Nanobody mutations against a MerR regulator

The target is a DNA-binding transcriptional MerR regulator from Actinomycetes.

Target sequence: MRIGELARRTGVSRRSLRYYEQHGLLHARRGGNDWRDYDEPAVERVRAIAELLASGLTLDGVKELVPCLDDHDRERCADPDLPKRTYRARLADVETRLAALQDTRDRLKGKLSAIR

Starting nanobody, numbered sequentially along the chain: QLQLVESGGGLVQAGGSMRLSCAASRNIFLYEVGWHRQAPGKQRELVAKILLSKTYYADSVKGRFTISRDNTKNTVYLQMNSLKVEDTAVYYCAARGVSRREPYWGQGTQVTVSS

This is the structural model for those sequences.
Amino acid sequence: MRIGELARRTGVSRRSLRYYEQHGLLHARRGGNDWRDYDEPAVERVRAIAELLASGLTLDGVKELVPCLDDHDRERCADPDLPKRTYRARLADVETRLAALQDTRDRLKGKLSAIR
Amino acid sequence: QLQLVESGGGLVQAGGSMRLSCAASRNIFLYEVGWHRQAPGKQRELVAKILLSKTYYADSVKGRFTISRDNTKNTVYLQMNSLKVEDTAVYYCAARGVSRREPYWGQGTQVTVSS
């Protein structure tokens, strides 16, 4: 199928699909006329990538998990801790950023209180 | 090898409810997991499936059955409500990768709905 049909079937924009391809998460076959052609597994792969990103993972976190969509027999994909570590690392980073934003908010509140 | 063990089947009266469990021997986070059923003399049919948060239901069970997963227990559930005699079958759990055509199958659990 062409990129337009893949976008329609997955609800993911063509820009996002090109972004996934650019980052190695999605692969198209090229024809003699330089056409992008996607197979049926690409539909479910794109849906999975989009959902993983929507759950709060970064693209780098998704890259750790996506190979398990292709090859379930990989030893690392049997590891029960792989998805936990990916989400824990992301959560720890988000919590650090949240604390920094809260500190900034408190400093701003203090400055406002001091201004006459 | 991934092993799947179904449980929760048995006898229930029409209009009743039942919950089936499918326990996996290892992490199924990125597996597509589904419930299939086979009534006597009929072909095995897909009932429901789940990948991440996306679900599918056969028309015959929509609104009555709910598939869900608990990744901390490597378990997928099928909640069956408003059961009908026509729901009588052996229910099988199946798990597969998106690129893999052949799923891993469980042994099945019998569900019998009496009138």

Every structure and outcome here is computed, and none is measured in an experiment.

1. In the starting design, F29 in the binder's CDR1 loop rests against target L52 and P83. Evaluate F29W: better binder, worse binder, or equivalent? Prediction: Worse binder. The variant has no reliable modelled position on the target. Tryptophan keeps the aromatic character, but its double ring may fit this nonpolar patch poorly. The starting design remains the current lead.

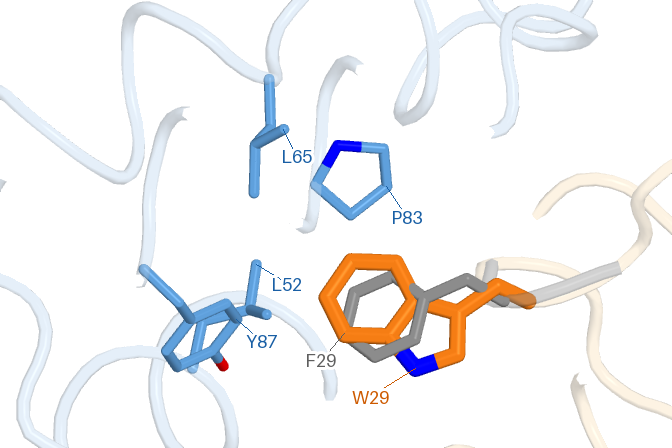
F29W, with the old side chain in gray, the new one in orange, and target L52, L65, P83 and Y87 in blue. Here and below, any dashes link polar atoms that lie close in one sampled model; a bond that most other predictions lack is treated as absent in the text.

2. F29S puts a small polar side chain in place of the same ring beside target L52 and P83. Would you call the result a stronger or weaker binder? Prediction: Weaker. No dependable complex emerges. Serine probably gives up the ring's hydrophobic packing, and together with tryptophan it suggests that size and shape both matter here.

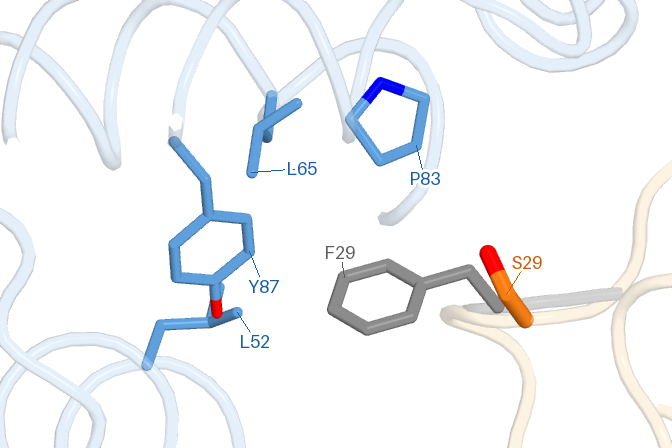
F29S, shown with target L52, L65, P83 and Y87.

3. Binder N27, also in CDR1, only grazes target C77, A78, D79, P80 and P83. In what direction, if any, would N27S move binding? Prediction: Downward. The binder's placement becomes uncertain. A shorter side chain may cover this stretch less well, although such light contacts do not fully explain the loss.

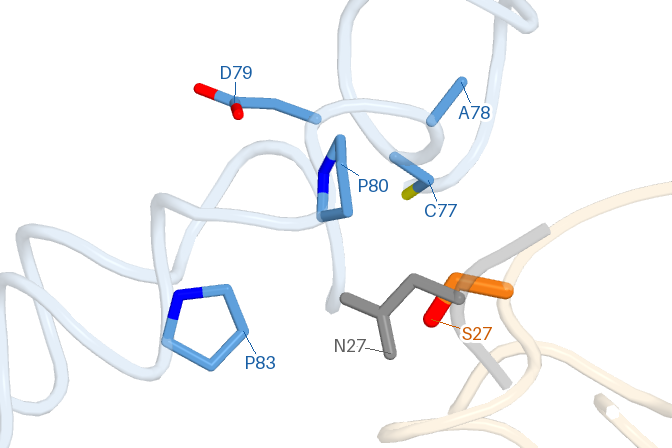
N27S beside target C77, A78, D79, P80 and P83.

4. Binder N27 skirts the target loop around P80, while binder L52 in CDR2 lies against target A48, E51 and L52. Evaluate N27R with L52K: better, worse, or equivalent? Prediction: Worse binder. The model cannot place this variant with confidence. Lysine may suit the largely nonpolar contact poorly despite nearby target E51, but either mutation could be responsible.

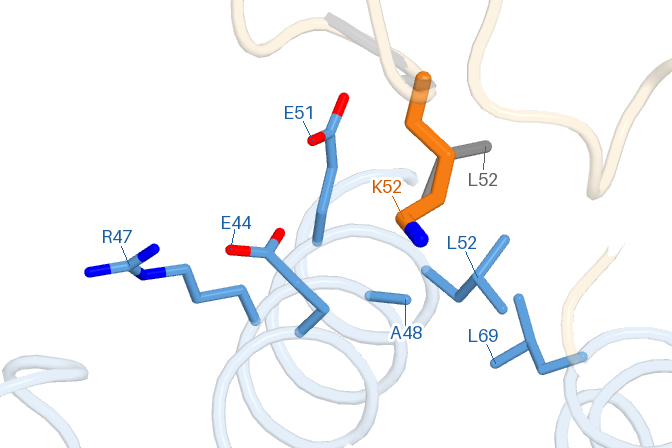
L52K, with the variant laid onto the earlier design's pose, near target A48, E51 and L52.

5. Binder R100 in CDR3 forms a salt bridge with target D73. If R100H were made, would you expect a stronger or weaker binder? Prediction: Neither; comparable to before. Histidine only brushes target D70 and H72, so the lost salt bridge appears to contribute little. The mutation is not kept.

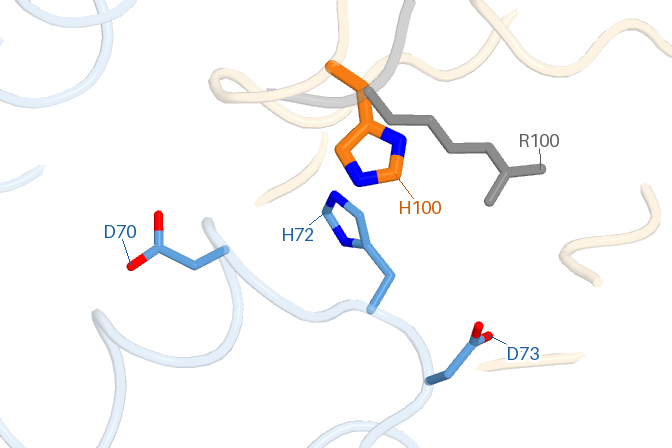
R100H near target D70, H72 and D73.

6. Binder R26 in CDR1 leans on target A78. In what direction, if any, would R26K move binding? Prediction: No direction; it stays put. Lysine keeps the positive charge and forms a salt bridge with target D73, perhaps trading one contact for another of similar worth. The starting design is still the current lead.

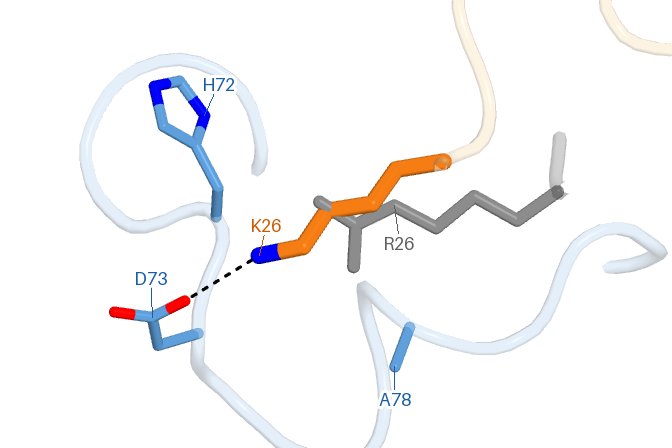
R26K with target H72, D73 and A78.

7. Binder L30 in CDR1 nestles against target L65 and L69, and binder S99 in CDR3 meets target D70. Evaluate L30F with S99R: better, worse, or equivalent? Prediction: Worse binder. There is no trustworthy arrangement to inspect. The rigid ring may crowd the target leucines, or arginine may be too bulky despite its complementary charge; the trial does not separate the two.

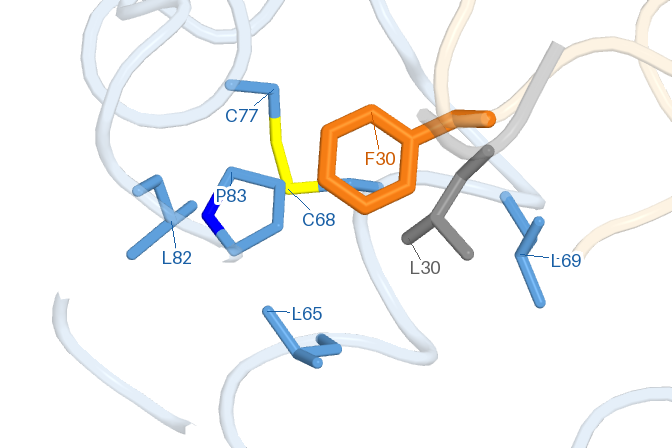
L30F among target L65, C68, L69, C77, L82 and P83.

8. Binder K54 in CDR2 makes only glancing contact with target E51. If K54Q were made, would you call the result stronger or weaker? Prediction: Stronger. Glutamine settles against target R47, plausibly because a neutral amide approaches arginine more easily than a positive lysine does. Elsewhere, binder R96 gains a salt bridge with target E44, and binder V98 gains a backbone-to-backbone hydrogen bond with target L69. This variant becomes the current lead.

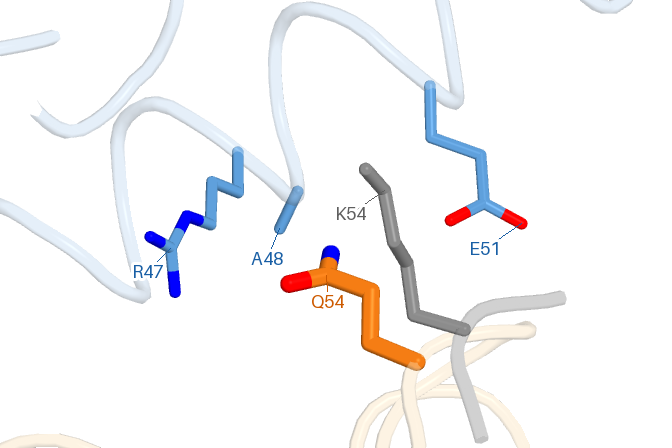
K54Q beside target R47, A48 and E51.

9. Binder L51 in CDR2 lightly touches target E44, A48, E51 and L69. Which way, if any, would L51W move binding? Prediction: Sharply downward. The model finds no convincing way to seat the binder. Light contact need not mean spare room, and tryptophan is probably too large this close to the target helix.

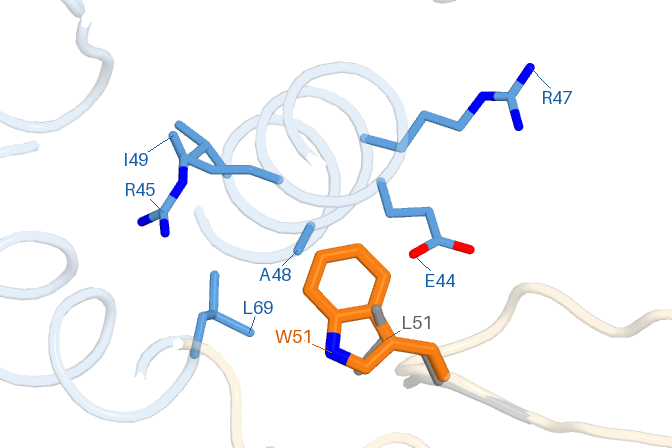
L51W, with the variant laid onto the earlier design's pose, near target E44, R45, A48 and L69.

10. In the current lead, binder F29 contacts target L52, P83 and Y87, while binder S53 in CDR2 hydrogen-bonds to target E51 through both backbone and side chain. Evaluate F29P with S53N: better, worse, or equivalent? Prediction: Far worse binder. The modelled complex is unreliable. Proline removes the aromatic ring and may distort CDR1, while asparagine may upset the bonds to target E51. Their separate effects are unknown.

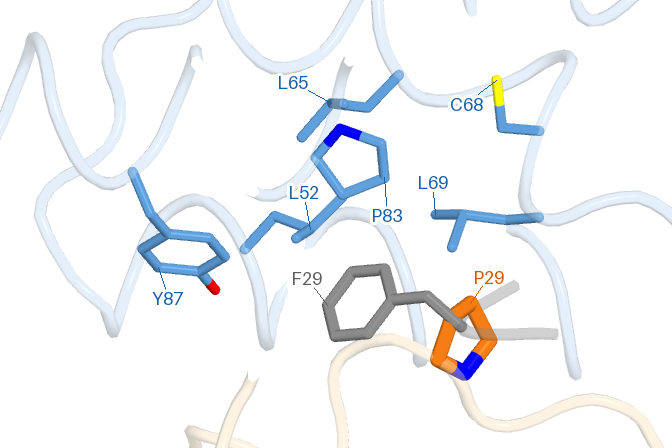
F29P with target L52, L65, P83 and Y87.

11. Binder S53 hydrogen-bonds to target E51, and binder G97 in CDR3 just reaches target L69 and D71. If S53E and G97A were made together, would the binder be stronger or weaker? Prediction: Much weaker. No well-defined complex results. Glutamate would put a negative charge beside target E51, a likely source of repulsion, though losing glycine's flexibility could also matter. The current lead still carries only K54Q.

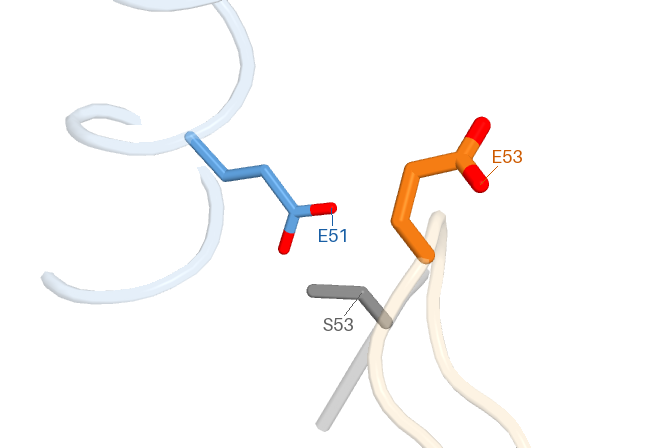
S53E next to target E51.

12. Binder N27 now rests on target P83, and binder Y31 in CDR1 hydrogen-bonds to target R74. In what direction, if any, would N27Y with Y31Q move binding? Prediction: Upward. The new tyrosine spreads over target A78, P80 and P83, while the glutamine hydrogen-bonds to the backbone of target C68 and to target H72, against which it also lies. Binder F29 loses its packing with target L52. Aromatic rings pair well with prolines and amides are versatile hydrogen-bond partners, so either mutation may help. Both join the current lead.

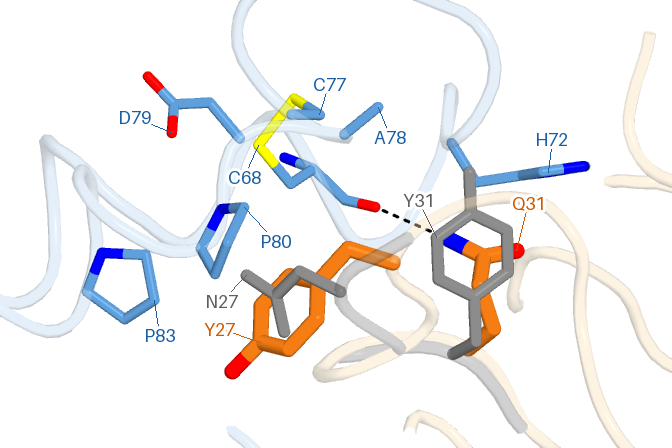
N27Y and Y31Q with target C68, H72, A78, P80 and P83.

13. Binder E32 in CDR1 sits close to another glutamate, target E44. Evaluate E32I: better binder, worse binder, or equivalent? Prediction: Better binder. Isoleucine makes scant contact with target E44, so the gain probably comes from relieving charge repulsion more than from new packing. E32I is carried forward.

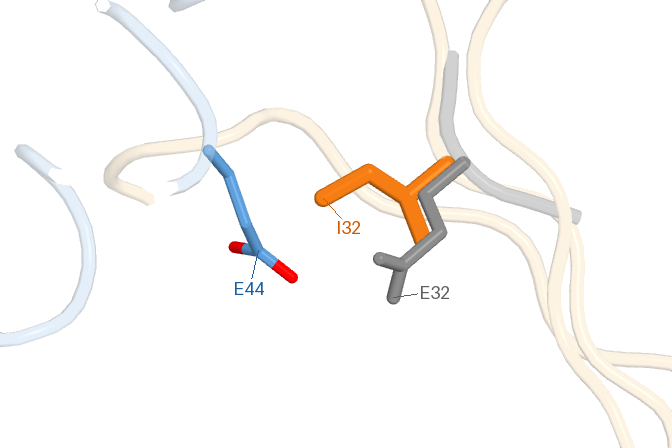
E32I beside target E44.

14. Binder I32 only skims target E44. If I32Y were made, would you call the result stronger or weaker? Prediction: Weaker. Tyrosine presses against target E44 and hydrogen-bonds to it, so the contacts alone do not explain the decline. Its bulk may disturb neighbouring side chains. Isoleucine stays.

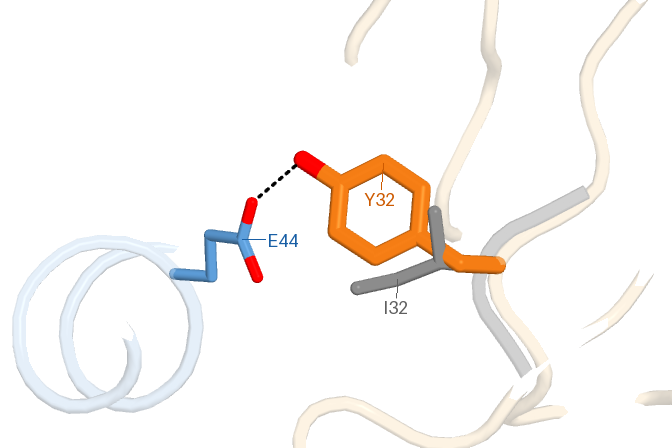
I32Y beside target E44.

15. In the current lead, binder R100 has no consistent partner on the target. In what direction, if any, would R100S move binding? Prediction: No direction; it stays put. Serine makes marginal contact with target D70. As with histidine, the result suggests a tolerant position, and the mutation is not kept.

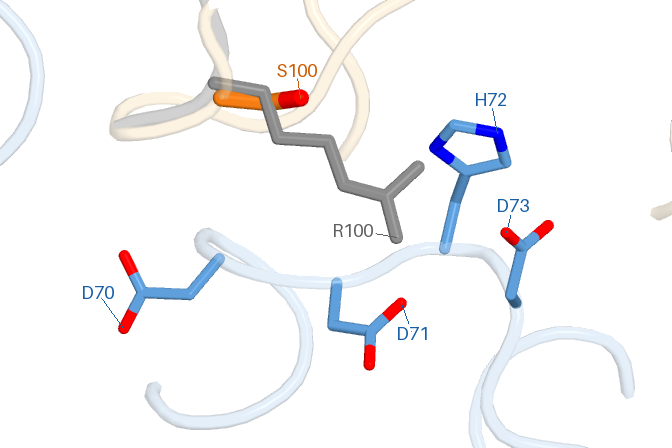
R100S near target D70, D71, H72 and D73.

16. Binder I32 grazes target E44, and binder G97 brushes target L69 and D70. Evaluate I32V with G97E: better, worse, or equivalent? Prediction: Equivalent. Valine keeps the light contact with target E44. Glutamate lies along target D70, D71 and H72 and hydrogen-bonds to that histidine's backbone, but brings its charge near target D71 and D73. Binder R26 also loses its packing with target A78. Gains and costs may cancel, and neither mutation is kept.

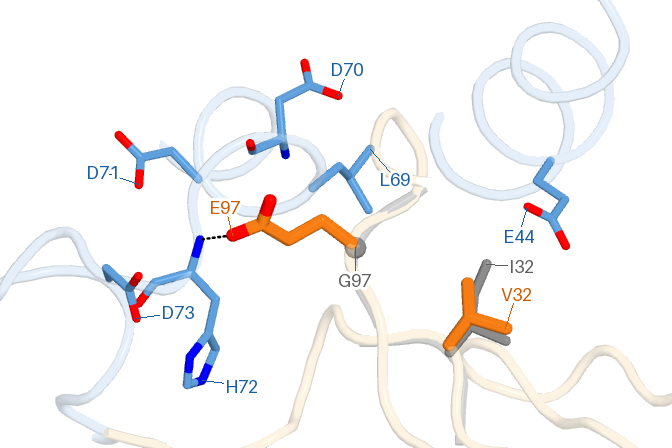
G97E and I32V with target E44, D70, D71, H72 and D73.

The best design overall is the current lead from trial 13, carrying N27Y, Y31Q, E32I and K54Q. It is predicted to bind far better than the start, with moderate confidence in its modelled interface.

Final sequence: QLQLVESGGGLVQAGGSMRLSCAASRYIFLQIVGWHRQAPGKQRELVAKILLSQTYYADSVKGRFTISRDNTKNTVYLQMNSLKVEDTAVYYCAARGVSRREPYWGQGTQVTVSS

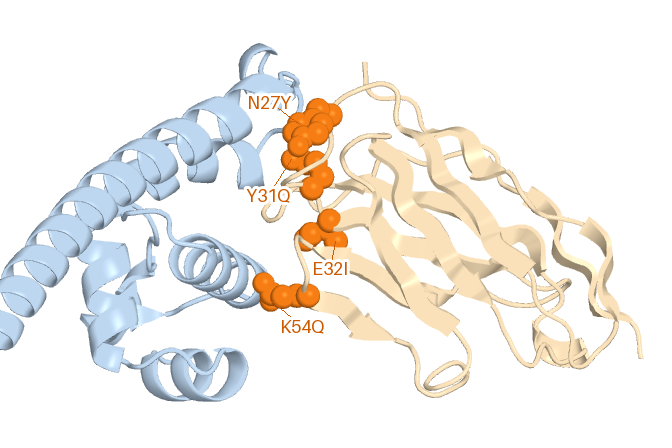
The whole final complex, with the target in pale blue, the binder in pale orange, and side chains that differ from the start as orange spheres.

In the binder's CDR1, the predictions favor well-fitted hydrophobic side chains: F29 against target P83, and L30 against target L65, C68 and L69. They also favor an aromatic Y27 over the target's prolines together with a hydrogen-bonding Q31 at target C68 and H72, a benefit seen only as a pair.

Along the target helix from E44 to L52, the favored binder has a nonpolar L52, a small S53 that hydrogen-bonds to target E51, and a neutral Q54 beside target R47. Target E44 forms salt bridges with the binder's positive K49 and R96, and appears to prefer a modest, uncharged neighbour at binder position 32. Binder V98 adds packing and a backbone hydrogen bond to target L69, while binder L2 and Y104 meet target H72. Binder position 100 is tolerant, and position 26 accepts lysine.

The predictions disfavor tryptophan at binder position 51, tryptophan or serine at 29, serine at 27, and glutamate or tyrosine at 32. Replacing binder L30, L52 or S53 also looks risky, though that evidence comes only from paired mutations.